# A nanobody against a plasmid stabilization protein

An arginine stands out on the helical face of this plasmid stabilization protein from Betaproteobacteria, a long, charged side chain among mostly hydrophobic neighbours. A nanobody (VHH) is modelled against that face. All structures and binding effects here are computed estimates that only experiments could confirm.

Target: MSLFDVQILPDAEAEIGAIYLWYFERNPQAAIAFRDEALSSMDDLAESAGKWREDDDGTRRRLLRHFPYTVFYEVDQRTVIVLAVAHNRRAPGYWRGR

Starting nanobody: QVQLVESGGGLVQAGGSLRLSCAASGFTISGSFIWWYRQAPGKEREWVAAINDDGSRTWYADSVKGRFTISRDNAKNTVYLQMNSLKPEDTAVYYCNVFIIGGGGSLKDYWGQGTQVTVSA

Here is the predicted structure of the unmutated complex.
């Protein structure tokens, strides 16, 4: 039993899907690796979401190890809410206007 | 409950053909990408083919290009893998897989139980 339930907002699901498609169009093996790392990151959040530093607005982040993307999330009791999955060069907080 | 069930496997001679089916229940495939993977004994599971949500785009591993065709029938909630010109090295358990089922609120890896394909020389 994990410490946290991980819930992914619809827009964050769409972002993951778009990244996956983008990699498939260029290199299907890279797309599969991205998918595997995204799945592993959600498992990590389910086990240890509270260990990363919180930004000023309550947002936390987890960088992917092998891809230039960051998972942005918040923690509400025992729920992790994944807000966005975005390229590292994108401005933090962009999801509030989307 | 999300389920994927593969069928259509069997024993076939080299050069022959098989058509695999992946029937989905508990969700509609119309919003999902579907993958076929295979796993030979003692080897890692490897990707074979993929199809996007509306079927307008397909992708294939180099080892199967020109021989395998992935397709979908959203009305039957089913994905197919047509395998032609089969070789002994295609022998494996074949799995279908979905990664995102749209609006589910979670990122989960759903797999069927697999169907055995055996290609004899």
């Amino acid at each position: 039993m994990s410490l946290f339930d991980v819930q992914i907002l619809p827009d964050a699901e769409a972002e993951i899907g778009a990244i996956y498609l983008w990699y498939f169009e260029r290199n299907p093996q890279a797309a599969i690796a991205f998918r595997d790392e995204a799945l592993s990151s959600m498992d990590d959040l389910a086990e240890s979401a509270g260990k990363w530093r919180e930004d000023d607005d309550g947002t936390r982040r987890r960088l992917l190890r092998h891809f230039p993307y960051t998972v942005f999330y918040e923690v509400d009791q025992r729920t992790v809410i994944v807000l966005a999955v975005a390229h590292n060069r994108r401005a933090p907080g962009y999801w509030r206007g989307r | 409950q999300v389920q994927l069930v593969e069928s259509g496997g069997g024993l076939v001679q080299a050069g022959g053909s098989l058509r695999l089916s992946c029937a989905a229940s508990g969700f509609t495939i119309s919003g999902s990408f579907i993958w076929w993977y295979r796993q030979a004994p003692g080897k890692e599971r490897e990707w074979v083919a993929a199809i996007n949500d509306d079927g307008s785009r397909t992708w294939y591993a180099d080892s199967v290009k020109g021989r395998f065709t992935i397709s979908r029938d959203n009305a039957k909630n089913t994905v197919y893998l047509q395998m032609n010109s089969l070789k002994p090295e295609d022998t494996a358990v074949y799995y279908c897989n979905v990664f995102i089922i749209g609006g589910g609120g979670s990122l989960k890896d759903y797999w069927g139980q697999g169907t055995q394909v055996t290609v004899s020389a």

Numbering runs sequentially along each chain, without an antibody numbering scheme. Replaced residues are always the binder's, and the partners they touch are the target's. Each mutant is built on the running best, initially the starting nanobody, and compared with it.

## Arg57 to Trp and Phe99 to Tyr

Arg57, in CDR2, forms a salt bridge with Glu25. Phe99, in CDR3, lies against Ile16, Tyr20, Arg35 and Leu39. Versus the running best, this mutant is predicted to be the weaker binder, and it is set aside. Its pose is too uncertain to reveal new contacts. Either the lost charge or a hydroxyl in greasy surroundings could be responsible.

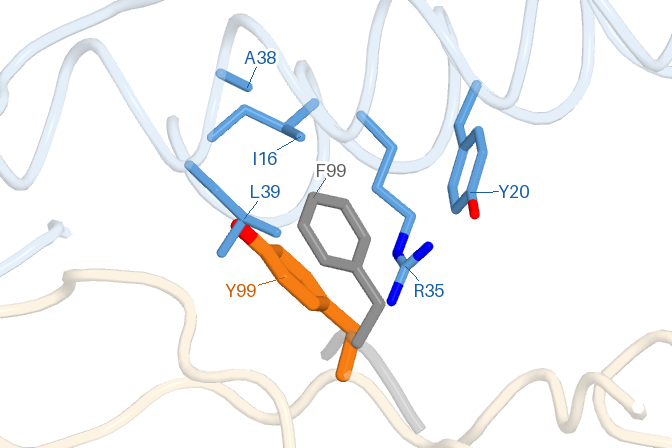
Phe99 to Tyr, overlaid on the earlier pose near Ile16, Tyr20, Arg35 and Leu39, with the old side chain gray, the new one orange and target residues blue. Each close-up shows one of several predicted models, with close polar atoms joined by dashes; the text follows the consensus of the predictions, so the two can differ.

## Trp35 to Leu and Asp109 to Ile

Trp35, in CDR1, hydrogen-bonds to Tyr20 and touches both its ring and Phe24. Asp109, in CDR3, pairs with the target's Arg35 and rests against Leu39. Together the replacements appear highly beneficial to predicted binding, and this mutant becomes the running best.

Leu35 meets Phe24 and Ile32, while Ile109 lies along the target's Arg35 and Leu39. Elsewhere, Phe99 loses Ile16, and Leu107 loses Ala38 and Met42. Hydrophobic fit seems to outweigh the lost polar bonds, though neither replacement can take the credit alone. Notice that an arginine offers a carbon stem to lean on as well as a charge.

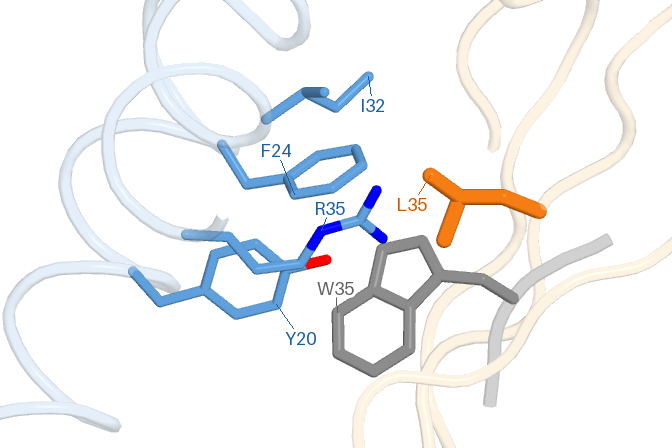
Trp35 to Leu beside the target's Tyr20, Phe24, Ile32 and Arg35.

## Phe99 to Tyr and Gly102 to Pro

Phe99 now contacts Tyr20, Arg35 and Leu39, while Gly102, also in CDR3, only grazes Glu13. With these replacements, predicted affinity drops sharply, so neither is kept. No reliable pose emerges. Proline could restrict the loop's backbone, and the tyrosine hydroxyl may again be hard to accommodate.

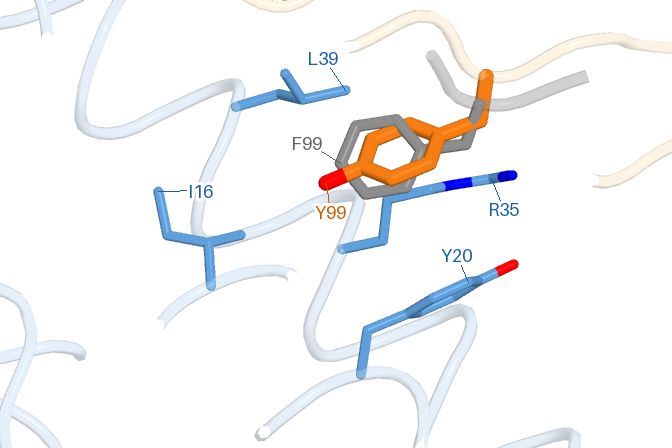
Phe99 to Tyr near Ile16, Tyr20, Arg35 and Leu39.

## Phe99 to Arg and Leu107 to Val

Phe99 sits against Tyr20, Arg35 and Leu39, and Leu107, further along CDR3, touches Ile8, Ile16 and Leu39. This mutant is expected to be a much weaker binder than the running best, and it is dropped. The model cannot place it with confidence. A positive charge beside the target's Arg35 is a plausible cause, although the shorter valine might contribute.

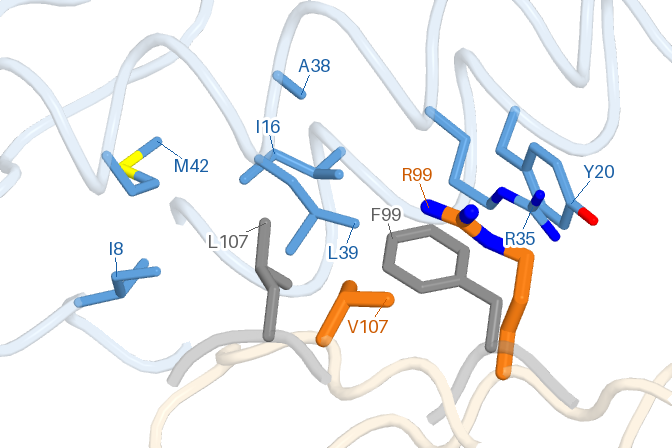
Phe99 to Arg and Leu107 to Val, overlaid on the earlier pose near Ile8, Ile16, Tyr20, Arg35 and Leu39.

## Phe99 to Gly and Gly102 to Tyr

These replacements remove the ring touching Tyr20, Arg35 and Leu39 and add one where glycine brushes Glu13. The pair appears strongly detrimental to modelled binding and is discarded. The pose is unresolved, but glycine at 99 would presumably leave a cavity that a ring elsewhere in the loop cannot fill.

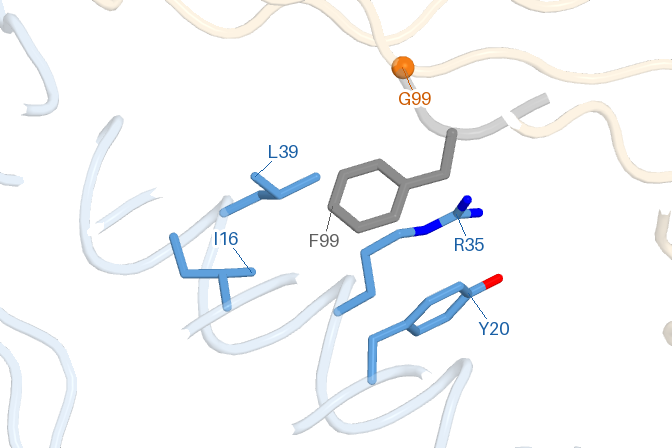
Phe99 to Gly near Ile16, Tyr20, Arg35 and Leu39.

## Arg57 to His

Arg57 supplies the salt bridge to Glu25. Where histidine takes its place, predicted affinity is roughly preserved, and the running best stands. His57 has no lasting partner, while Leu107 regains Met42. This single replacement suggests that the salt bridge adds little, as is common when water competes for the charges.

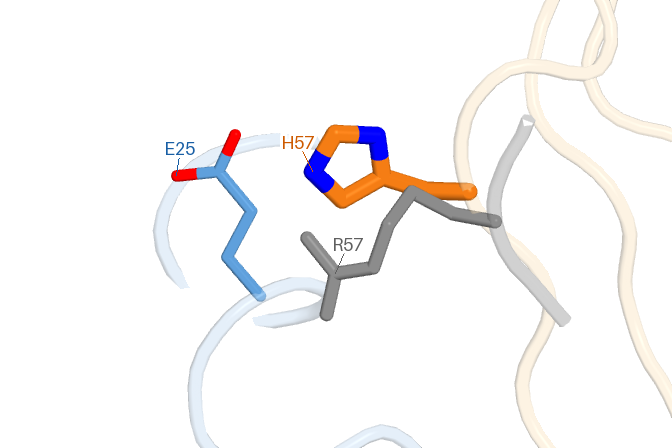
Arg57 to His beside Glu25.

## Leu35 to Val and Ser106 to Tyr

Leu35 spans Phe24 and Ile32, and Ser106, in CDR3, makes a backbone hydrogen bond to Glu13. Versus the running best, this mutant is predicted to bind more weakly, and it is not kept.

Val35 reaches only Phe24, and Tyr106 merely skims Ile8 and Glu13. The binder's framework Tyr37 loses its hydrogen bond to the target's Arg35, while binder Phe33 gains Gly17 and Trp59 gains Glu25. Valine may be too short, but the lost hydrogen bonds could matter too.

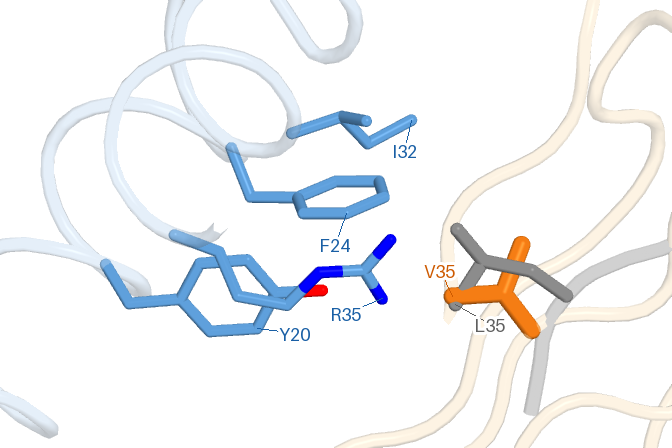
Leu35 to Val beside the target's Tyr20, Phe24, Ile32 and Arg35.

## Phe99 to Tyr and Leu107 to Ile

Phe99 meets Tyr20, Arg35 and Leu39, while Leu107 meets Ile8, Ile16 and Leu39. These conservative replacements appear very detrimental to predicted binding and are left behind.

Tyr99 keeps the same partners, but Ile107 loses Ile16, and the binder's Gly105 loses its backbone-to-backbone hydrogen bond with Ile8, a strand residue. The loop may have shifted, or the hydroxyl may carry a burial cost that contacts alone do not show.

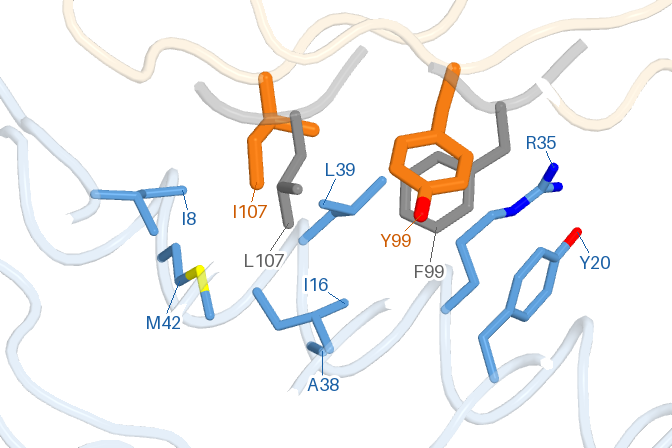
Phe99 to Tyr and Leu107 to Ile near Ile8, Ile16, Tyr20, Arg35 and Leu39.

## Gly31 to Asp and Phe99 to Arg

Gly31, in CDR1, has no regular partner, whereas Phe99 rests on Tyr20, Arg35 and Leu39. With both replaced, computed affinity falls steeply, and the mutant is dropped. No dependable pose is found. Arginine at 99 has now fared badly with different companions, which points toward it as the cause.

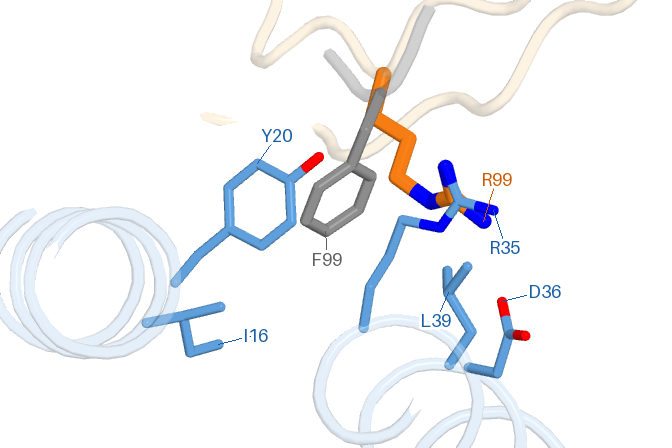
Phe99 to Arg, overlaid on the earlier pose near Tyr20, Arg35, Asp36 and Leu39.

## Gly105 to Ser and Leu107 to Val

Gly105, in CDR3, hydrogen-bonds through its backbone to Ile8 and Glu13, and Leu107 touches Ile8, Ile16 and Leu39. This mutant is predicted to be about as good a binder as the running best, which stays in place.

Ser105 gives up those bonds and just brushes Val6. Val107 loses Ile16, which Phe99 picks up. This stretch of loop seems forgiving, so the earlier loss with Val107 more likely came from Arg99.

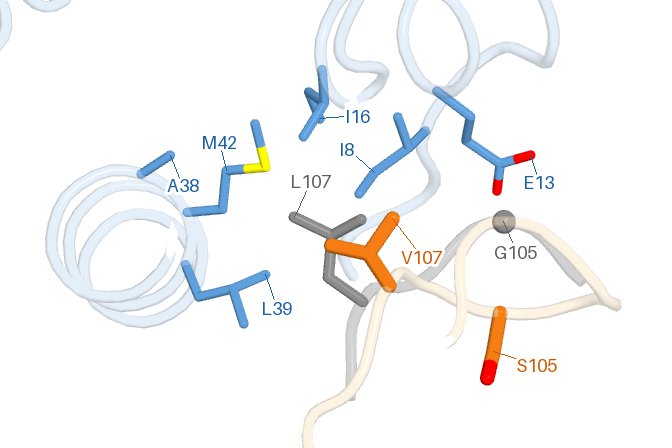
Gly105 to Ser and Leu107 to Val near Ile8, Glu13, Ile16 and Leu39.

## Ala50 to Val and Leu107 to Trp

Ala50, in CDR2, sits against Phe24, and Leu107 against Ile8, Ile16 and Leu39. Enlarging both appears severely detrimental to predicted binding, so neither change is kept. The pose is uncertain, and crowding at either position could explain the loss.

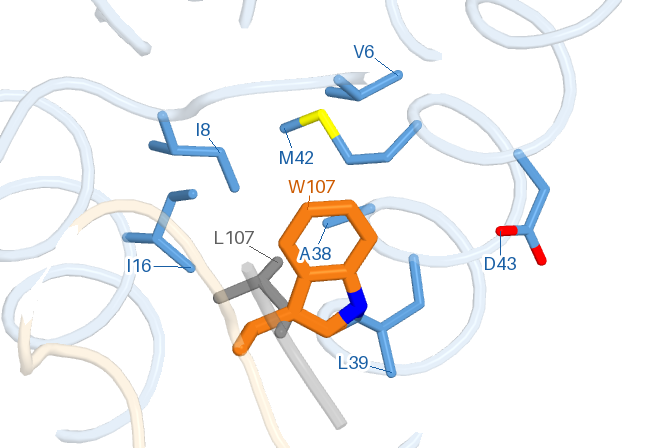
Leu107 to Trp near Ile8, Ile16, Leu39 and Met42.

## Arg57 to Asn and Ile109 to Trp

Arg57 pairs with Glu25, and Ile109 lies along the target's Arg35 and Leu39. Where these replacements are made, modelled affinity drops a long way, and the mutant is discarded.

Asn57 finds no stable partner, Trp109 retains only Leu39, and the binder's Ile101 loses Glu13. Because histidine at 57 shed the salt bridge at little apparent cost, the bulky tryptophan is the likelier problem.

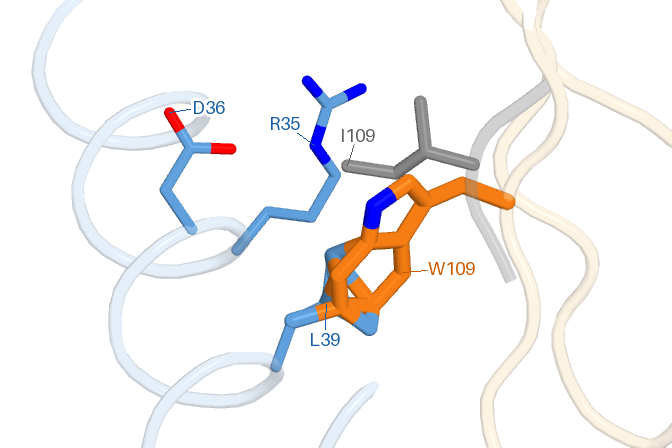
Ile109 to Trp beside the target's Arg35, Asp36 and Leu39.

## Leu107 to Gln and Lys108 to Arg

Leu107 contacts Ile8, Ile16 and Leu39, while its CDR3 neighbour Lys108 hardly reaches Leu39. Versus the running best, this mutant is predicted to be the stronger binder, and it takes over.

Gln107 makes no persistent contact, but Arg108 lies against Glu13 and Leu39 and forms a salt bridge with Glu13. Gly105 loses its backbone bonds, Gly102 gains one to Glu13, and Phe99 regains Ile16. The loop seems to rearrange so that 108 takes over from 107, a change that may need both replacements.

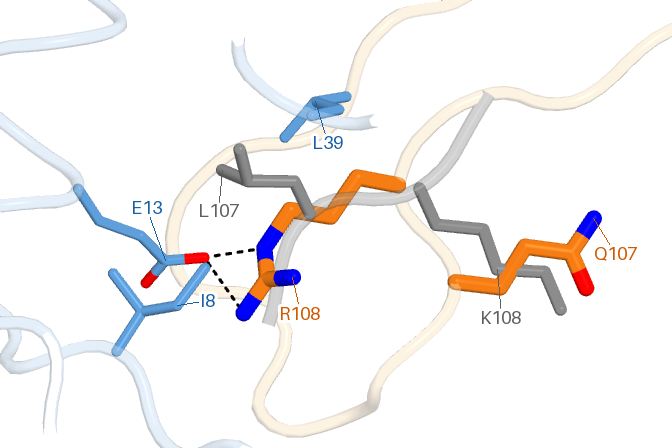
Leu107 to Gln and Lys108 to Arg near Ile8, Glu13 and Leu39, with the old binder overlaid on the new pose.

## Phe33 to Leu and Phe99 to Arg

Phe33, in CDR1, touches Leu21, and Phe99 touches Ile16, Tyr20, Arg35 and Leu39. The combination appears highly detrimental to computed binding and is set aside. As with every Arg99 mutant so far, no trustworthy pose results, so little can be learned about Leu33.

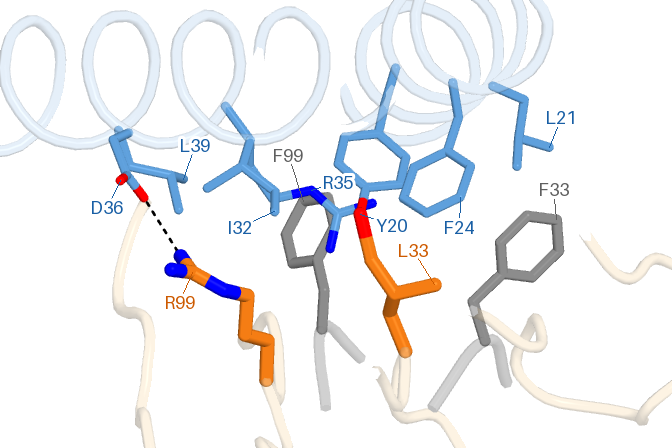
Phe33 to Leu and Phe99 to Arg near Tyr20, Leu21, Phe24, Arg35 and Leu39.

## Leu35 to Tyr and Arg57 to Leu

Leu35 fits against Phe24 and Ile32, and Arg57 pairs with Glu25. With these replacements, expected affinity plunges, and neither is kept. The model settles on no clear pose. Tyrosine may be too bulky at 35, in keeping with the earlier gain when tryptophan left, though Leu57 cannot be ruled out.

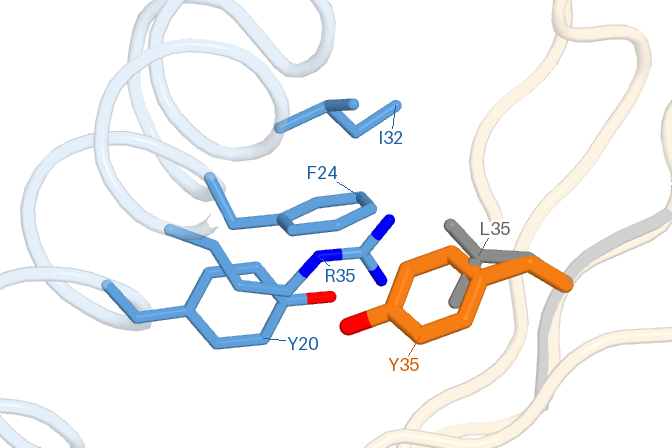
Leu35 to Tyr, overlaid on the earlier pose near the target's Tyr20, Phe24, Ile32 and Arg35.

## Trp59 to Leu and Arg108 to Lys

Trp59, in CDR2, touches Phe24 and Pro28 and hydrogen-bonds to the Phe24 backbone. Arg108 engages Glu13 and Leu39. This mutant is predicted to bind less well than the running best and is dropped.

Leu59 keeps the nonpolar contacts, but its side chain cannot hydrogen-bond. Lys108 keeps the salt bridge and Leu39, yet no longer nestles against Glu13. Either loss could be the cause, and a new contact between binder Phe33 and Tyr20 apparently does not compensate.

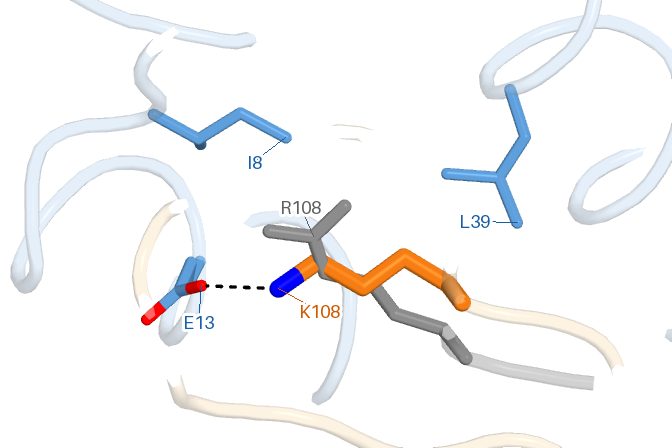
Arg108 to Lys near Ile8, Glu13 and Leu39.

## Ile101 to Ser and Gly102 to Asn

Ile101, in CDR3, covers Glu13 and Gly17, and the Gly102 backbone hydrogen-bonds to Glu13. The pair appears strongly detrimental to predicted binding and is not carried forward.

Ser101 loses Gly17 and Asn102 only grazes Glu13, although Phe33 again picks up Tyr20. A glycine leaves a shallow patch on a helix, which isoleucine probably fills better than serine. The lost backbone bond may add to the cost.

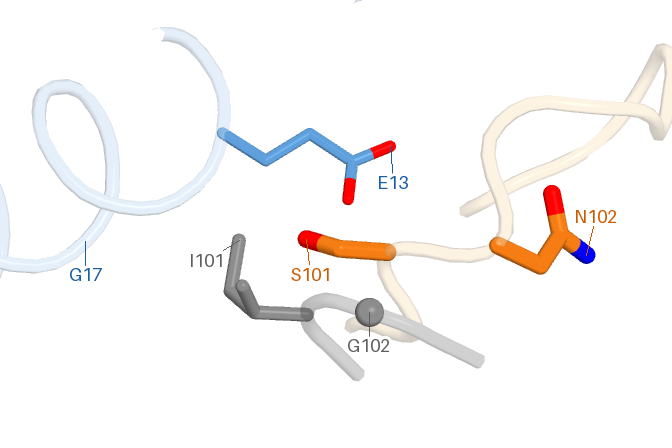
Ile101 to Ser and Gly102 to Asn beside Glu13 and Gly17.

## Phe33 to Trp

Phe33 rests on Leu21 alone. Where tryptophan replaces it, predicted affinity climbs, and this mutant becomes the running best.

Trp33 spreads across Tyr20, Leu21 and Phe24. The binder's Trp47 gains Phe24 and Trp59 trades Pro28 for Leu21, while Phe99 loses Ile16 and Gly102 loses its bond to Glu13. The gain belongs to this lone replacement, probably because the larger ring covers more of the hydrophobic helix face.

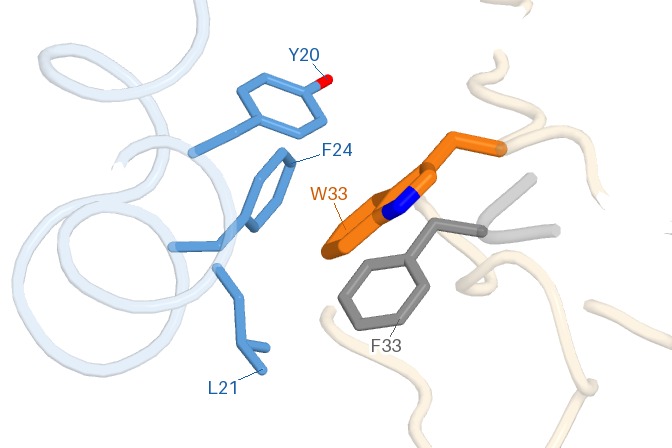
Phe33 to Trp beside Tyr20, Leu21 and Phe24.

## The resulting design

The best design overall carries Phe33 to Trp, Trp35 to Leu, Leu107 to Gln, Lys108 to Arg and Asp109 to Ile. It is predicted to bind far better than the starting nanobody, with a confidently modelled interface.

Final nanobody: QVQLVESGGGLVQAGGSLRLSCAASGFTISGSWILWYRQAPGKEREWVAAINDDGSRTWYADSVKGRFTISRDNAKNTVYLQMNSLKPEDTAVYYCNVFIIGGGGSQRIYWGQGTQVTVSA

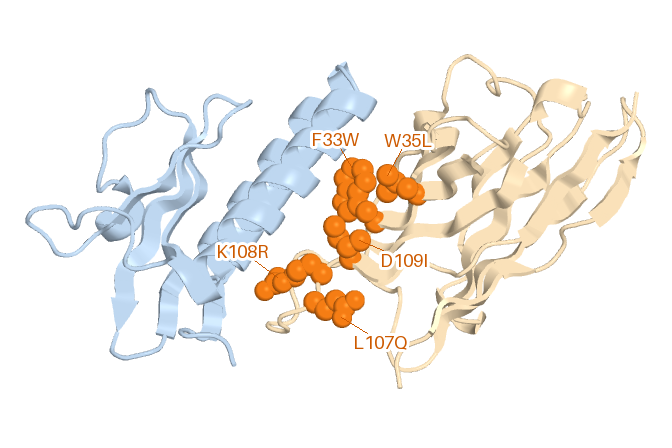
The whole final complex, with the target pale blue, the binder pale orange and side chains that differ from the start as orange spheres.

## What this target wants from a binder

The predictions favor close hydrophobic cover of the target's Tyr20, Leu21, Phe24, Pro28 and Ile32. On the binder, that means a broad tryptophan at 33, a medium-sized leucine at 35 and a small alanine at 50, flanked by Trp47 and Trp59, which also bonds to the target backbone.

Around the target's Arg35 and Leu39, they favor the binder's Phe99 and Ile109, with Asn97 supplying a hydrogen bond. Every mutant replacing Phe99 fares worse, though none changes it alone. Near the target's Glu13 and Gly17, they favor Ile101, Gly102 and Arg108, the last modelled alongside Gln107. The salt bridge from binder Arg57 to Glu25 seems optional.

The predictions argue against charge, a hydroxyl or a missing side chain at binder position 99, and against large rings at 35 and 109. More tentatively, they disfavor shrinking 35, 59 or 101 and adding bulk at 50 or 107. Most of these cautions come from paired replacements, so they remain inferences.